Shaping a nanobody against a DUF1905 protein from Nocardioides

The target is a DUF1905 domain-containing protein from the bacterium Nocardioides, and the sequence used may be just one domain of it. Its site combines strands rich in aromatic side chains with neighboring loops, and the binder is a 121-residue nanobody.

Target sequence: MESAAAGGEPDGGGTWEFEAEPWPYETGSWVFVTLPEDVDEEVRLLSGPRRGFGSVRVEVSCGSSTWSTSVFPSADGFVLPLKAAVRRAELLEVGSPARFTLRLL

Starting nanobody: QVQLQESGGGLVQAGGSLRLSCTYSGQLYNPEYFGWFRQAPGKERETVATIFTVSWFRQYADAVKGRFTISRDNAKDTVYLEMNSLKPEDTAVYYCASMNMQNAFVMRHNWGQGTQVTVSS

The predicted pose of the binder on its target:
């Protein structure tokens, strides 16, 4: 599995499509999705050395929304924050899987 | 806007310990990331330790792993760097920084003014 990522040709920044379930963080009303294990690993491999806080800049699409943000390292892999405006526009709810497209910037 | 102030630096003998503090204030309710960075003379600033407040996930530079601990006390609006088994190579100005997730794309990180740590042999 790990060697396949090194054998595949980078397509100029990496793009992934995945399904993930939003989960809430109590204080501050943050809602996240956790990148699936295979996407997480490829993002780590293609984004280069970790510097600063270790976040990776990405463009994300979900439904009709496209926005730029970062994914952030956590114990369970990279997490993608979902802004309240995007959650309202795309009717994203905690516990309901949604489909995302993520592109390295 | 977050305002950050470091304290706790000083001169210490090799093998000794120091605890750095970073007090934060301003409009920010809860920054998502805090970190300690350091810069030795003539060198680039480097990451020492970071903490992701959502999951309390911590990351450390290889050079400090096992010796330094980053922690946060929400009640005191303070982030700490506990430094043990200090080496002369740890001599640097230490900076506290914070980052909101929104700032990761377009906005500057918030930085303190730094505190000097000097480790003598």

Residues are numbered sequentially along each chain, not by an antibody scheme. The target's strands contribute W23, Y25, W30, F32 and F72, and its loops add F53, S55, S74, A75 and K83. All structures and effects on binding here are computed, not measured, and may be mistaken. Each variant is compared with the parent, meaning the best design so far.

What happens with T50→P, where the binder's CDR2 threonine rests against target F53? The modelled interface deteriorates, and the variant cannot be placed reliably on the target. Proline lacks a backbone NH and restricts the chain's geometry, so it may distort the segment that supports F53. The threonine stays.

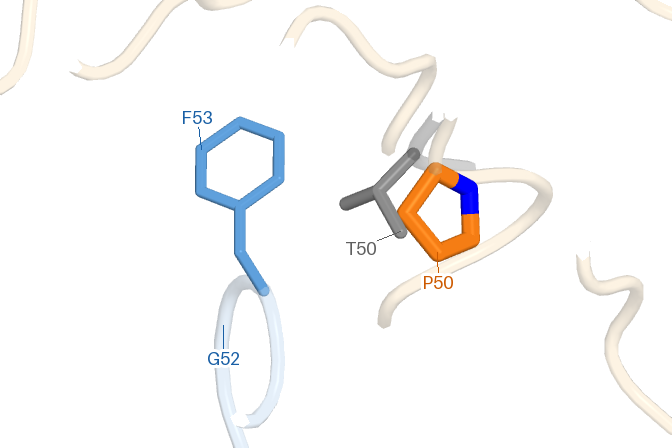
T50→P is shown near target G52 and F53, with the old side chain gray, the new one orange and target residues blue, as in all the close-ups. The close-ups each come from a single predicted structure, whose polar contacts are dashed; the text follows the consensus of the predictions, so the two can differ.

How does V54→R fare, given that this CDR2 valine lies against target Y25 and F32 and hydrogen-bonds to Y25 through its backbone? The substitution is computed to be unfavorable, and no dependable binding arrangement emerges. A long, charged arginine probably fits poorly among aromatic rings that accommodate a compact, nonpolar valine.

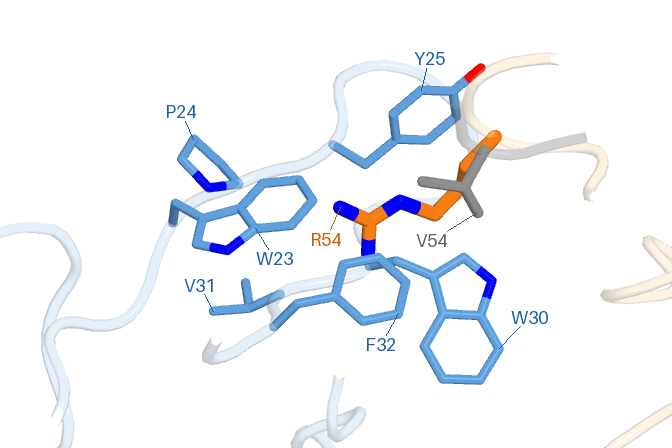
V54→R, laid onto the parent's pose, is shown with target residues including W23, Y25, W30 and F32.

What does G35→Y do at the end of CDR1, where the binder's glycine only grazes target F53? The modelled interface deteriorates, leaving the nanobody's position uncertain. Several binder side chains already surround F53, and the space above the glycine is probably too small for another ring.

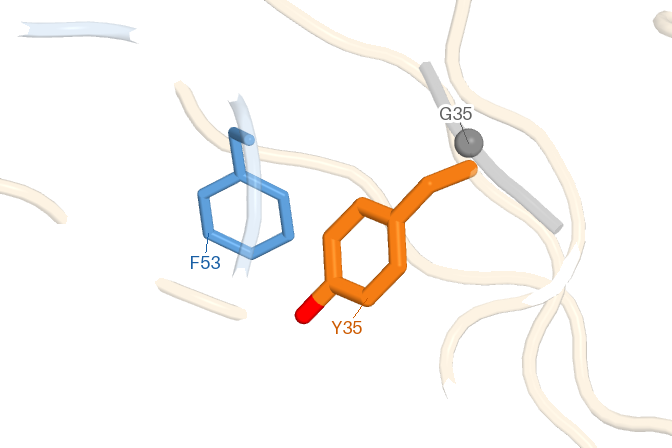
G35→Y is shown beside target F53.

What follows from F52→A, at a CDR2 phenylalanine that sits against target S74 and V79? This is computed to be unfavorable, with no trustworthy model of the complex. Alanine removes the whole ring, which likely leaves a gap where nonpolar surfaces met. The parent keeps F52.

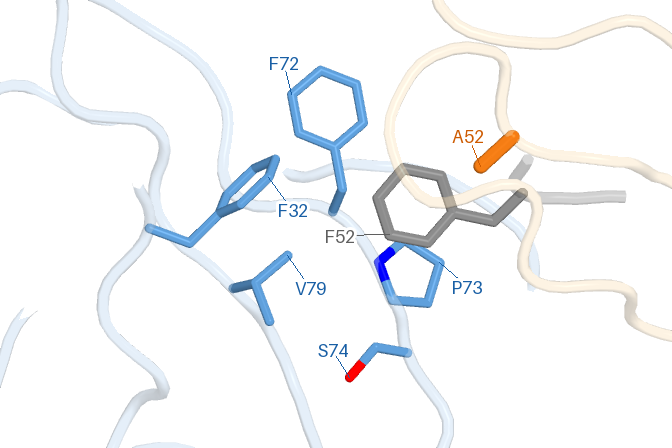
F52→A is shown with target F32, F72, P73, S74 and V79.

How about Y29→A, in a CDR1 position where the binder's tyrosine makes no consistent contact with the target? The modelled interface is about as good as before. The alanine makes no lasting contact either, although the backbone of binder A104 gains a hydrogen bond to target S70. The tyrosine seems to contribute little to the interface, but with no overall gain the substitution is not carried forward.

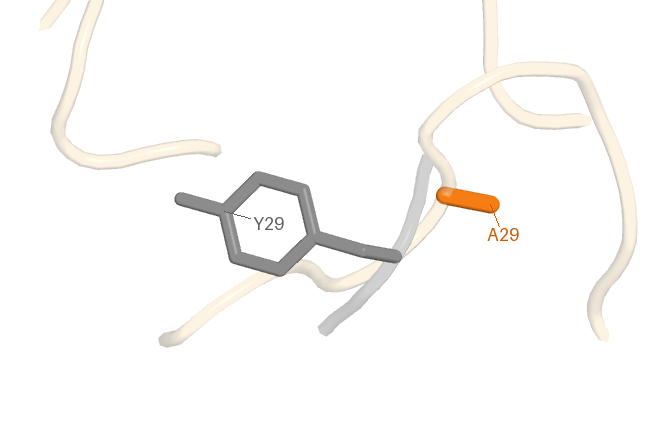
Y29→A is shown with the parent laid onto the new pose and no target residue close enough to draw.

What is the effect of A104→K, where a CDR3 alanine touches target F72? The modelled interface deteriorates, and the variant finds no convincing placement. In the parent's pose this position is also near target K83, so a lysine could bring both crowding and repulsion between positive charges.

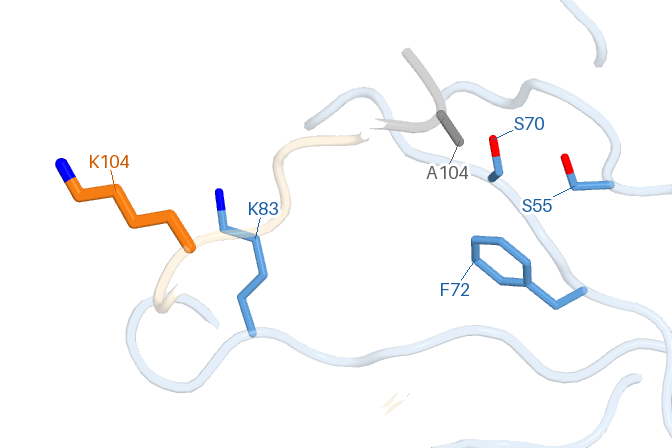
A104→K, laid onto the parent's pose, is shown with target S55, S70, F72 and K83.

What comes of combining E32→M with M107→E? In the parent, E32 of CDR1 lies against target W30 and hydrogen-bonds to it, while M107 of CDR3 has no regular partner on the target. The pair is computed to be favorable. Binder M32 now rests on target F32, binder E107 hydrogen-bonds to target S55, and binder V54 gains contact with target W23. Methionine plausibly suits the aromatic patch and glutamate the serine hydroxyl, but the gain cannot be assigned to either alone. This variant becomes the parent.

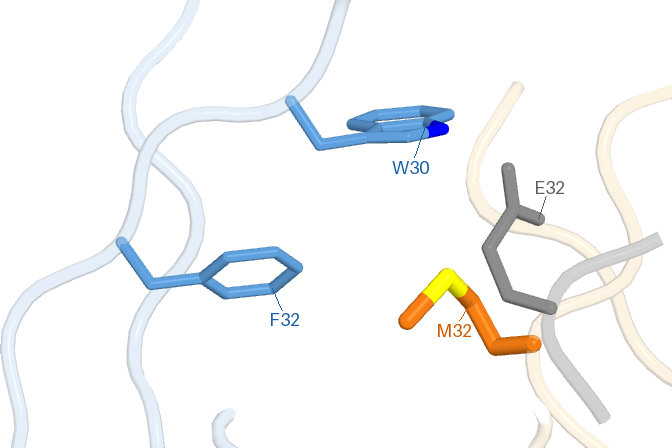
E32→M is shown with target W30 and F32.

And what of Y33→D together with S98→N? The binder's Y33, in CDR1, nestles against target F53, F72 and P73 and hydrogen-bonds to the P73 backbone, whereas its S98, in CDR3, just brushes F53. The modelled interface deteriorates sharply, and no reliable pose remains. Putting a short, charged aspartate into a nonpolar cluster is a plausible cause, though the larger asparagine could also crowd target F53. Neither is kept.

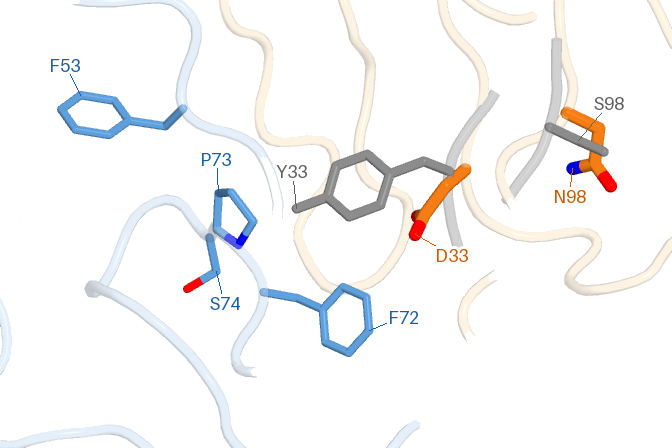
Y33→D and S98→N are shown with target F53, F72, P73 and S74.

How do F105→L and E107→I work together in CDR3, where the parent's F105 leans on target R57 and S68 and its E107 hydrogen-bonds to target S55? The combination is computed to be unfavorable. The leucine contacts target K83 instead, and the isoleucine only skims target S70 and F72. Losing the ring, the hydrogen bond or both could account for the result, and the parent stands.

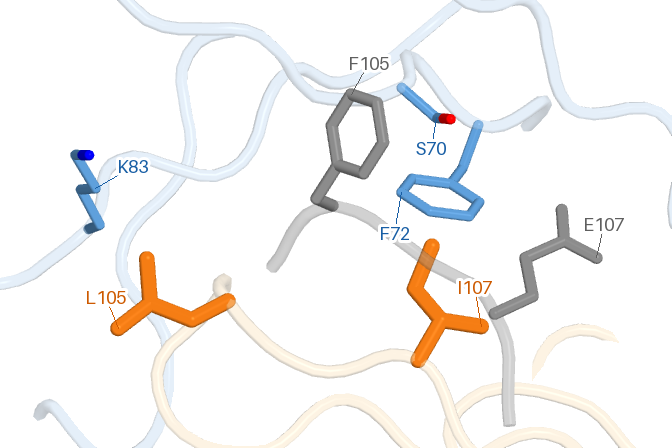
F105→L and E107→I are shown with target S70, F72 and K83, the parent laid onto the new pose.

What changes with F57→S, at a CDR2 ring that covers target P73, S74 and A75? The modelled interface deteriorates. Of those partners serine retains only A75, and binder Q59 loses its hydrogen bond to the backbone of target F53. A small polar side chain apparently cannot cover this stretch as phenylalanine does.

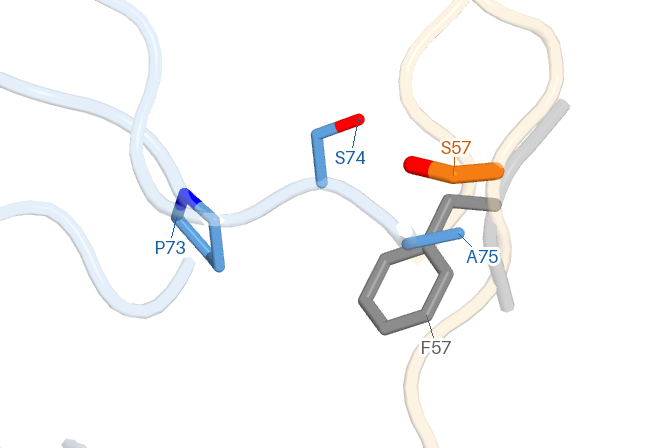
F57→S is shown with target P73, S74 and A75.

What does E107→T do by itself, replacing the CDR3 glutamate that hydrogen-bonds to target S55? It is computed to be unfavorable, and the complex can no longer be modelled with confidence. Threonine can form hydrogen bonds, but it is shorter and uncharged. Together with the isoleucine variant, this suggests that the position benefits from glutamate's reach or its carboxylate, so E107 remains.

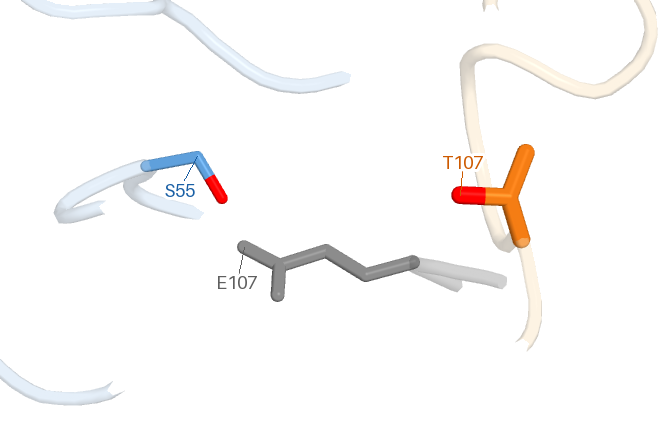
E107→T is shown beside target S55.

Where does Y33→M lead, replacing the CDR1 tyrosine that meets target F53, F72 and P73 and bonds to the P73 backbone? The modelled interface improves. Methionine keeps those packing partners without the hydrogen bond. Elsewhere, binder Q59 loses its bond to the target F53 backbone, binder M101 leaves target P81, and binder F105 leaves target S68, so the contacts alone do not explain the gain. A flexible nonpolar chain may settle more easily between the rings, which would also fit the result with aspartate. M33 joins the parent.

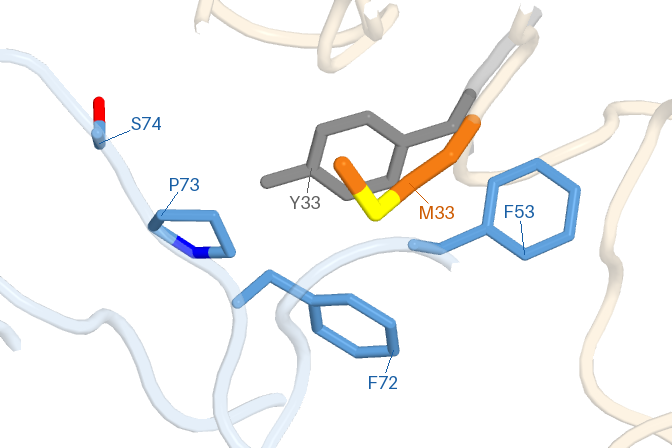
Y33→M is shown with target F53, F72, P73 and S74.

What about S55→D in the binder's CDR2, where the serine hydrogen-bonds to target S74? This substitution is computed to be favorable. The aspartate lies against S74 and hydrogen-bonds to the backbone of target A75. A carboxylate is a good acceptor for a backbone NH, so it may hold this loop more securely. The variant is the new parent.

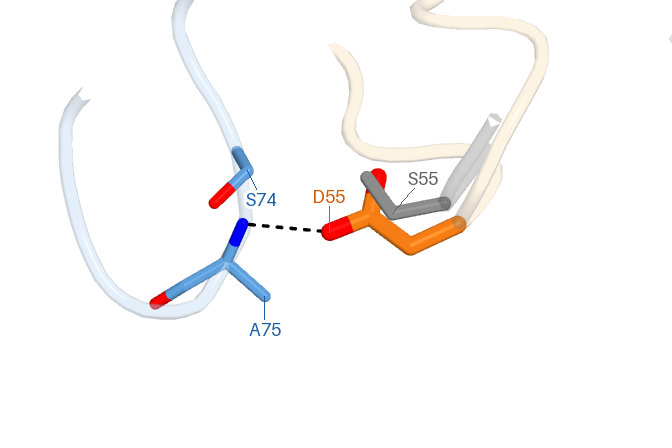
The binder's S55→D is shown with target S74 and A75.

How does the design respond to N30→H with V54→A? The binder's N30, in CDR1, lightly touches target S29 and W30, and its V54, in CDR2, now sits against target W23, Y25 and F32. The modelled interface deteriorates. Histidine finds no steady partner, alanine keeps only Y25, and binder F52 loses contact with target F72. Alanine may underfill the aromatic patch that arginine seemed to overfill, although a contribution from the histidine cannot be excluded. Both substitutions are dropped.

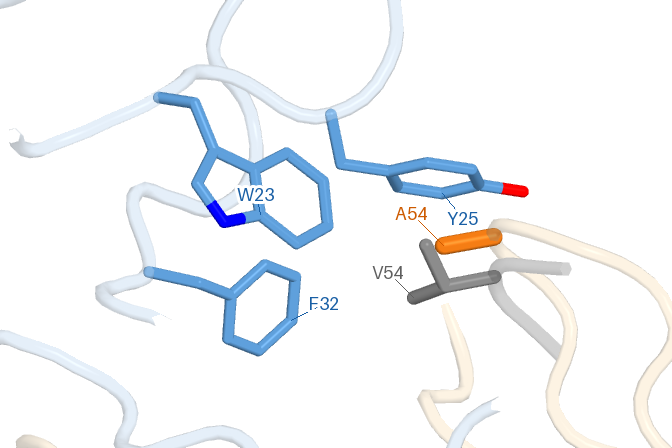
V54→A is shown with target W23, Y25 and F32.

What results from A104→T, now that this CDR3 alanine rests against target K83? The substitution is computed to be roughly neutral. Threonine has no persistent target contact, while binder F105 picks up target T69. The position seems to tolerate a small, uncharged side chain better than the long, positive lysine. The parent retains alanine.

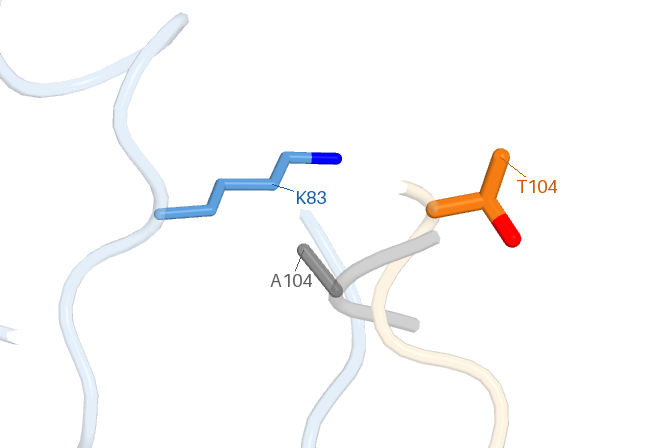
A104→T is shown beside target K83.

What does F52→W bring to CDR2, where the phenylalanine now contacts target F32, F72, S74 and V79? The modelled interface deteriorates. Tryptophan keeps all those partners and adds target W23, and binder Q59 regains its hydrogen bond to the target F53 backbone, so the contacts offer no clear explanation. The larger ring may strain the fit. Since alanine is also unfavorable, phenylalanine appears close to the size this space accepts.

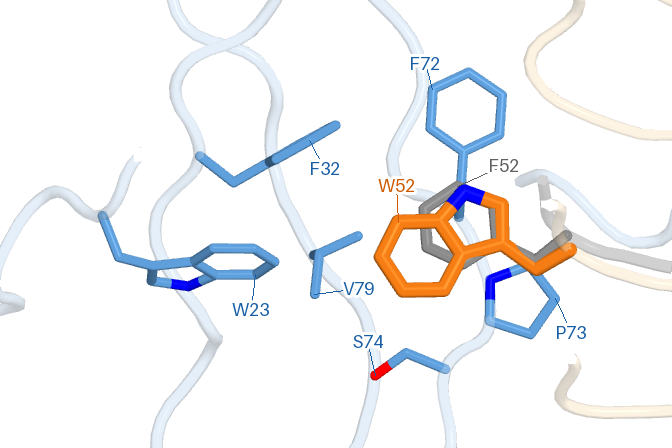
F52→W is shown with target W23, F32, F72, P73, S74 and V79.

The best design overall carries E32→M, Y33→M, S55→D and M107→E. Its modelled interface is greatly improved over the starting one, and its pose is predicted with confidence.

Final nanobody: QVQLQESGGGLVQAGGSLRLSCTYSGQLYNPMMFGWFRQAPGKERETVATIFTVDWFRQYADAVKGRFTISRDNAKDTVYLEMNSLKPEDTAVYYCASMNMQNAFVERHNWGQGTQVTVSS

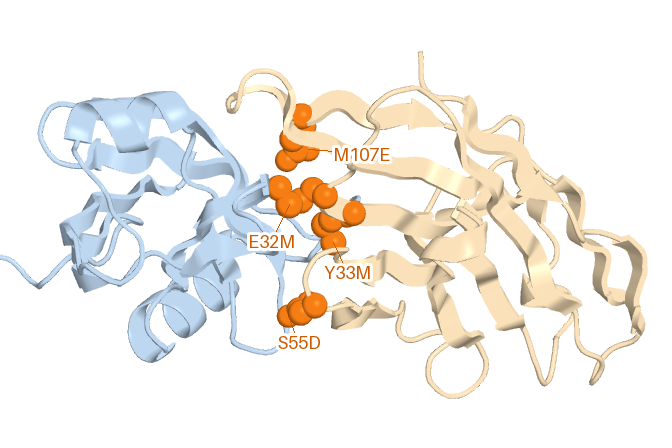
The whole final complex is shown with the target pale blue, the binder pale orange and the side chains that differ from the start as orange spheres.

For this target, the predictions favor well-fitted nonpolar side chains over the aromatic surface. Binder M32 covers target W30, F32 and F72, and binder M33 meets target F53, F72 and P73. In CDR2, the favored choices are phenylalanine at 52 against target F32, F72 and V79, valine at 54 against target W23, Y25 and F32, and phenylalanine at 57 along target P73 to A75. Binder F37, T50, M99 and H109 also enclose target F53, while binder F105 lies against target W67 and K83.

At the polar margins, the predictions favor carboxylates that reach a partner: binder D55 to the backbone of target A75, and binder E107 to target S55 and S70. They favor keeping binder positions 35 and 104 small. They argue against proline at binder position 50, long positive side chains at 54 or 104, shrinking the ring at 52 or 57, enlarging it at 52, and probably a negative charge at 33. Additional contacts alone do not ensure better predicted binding.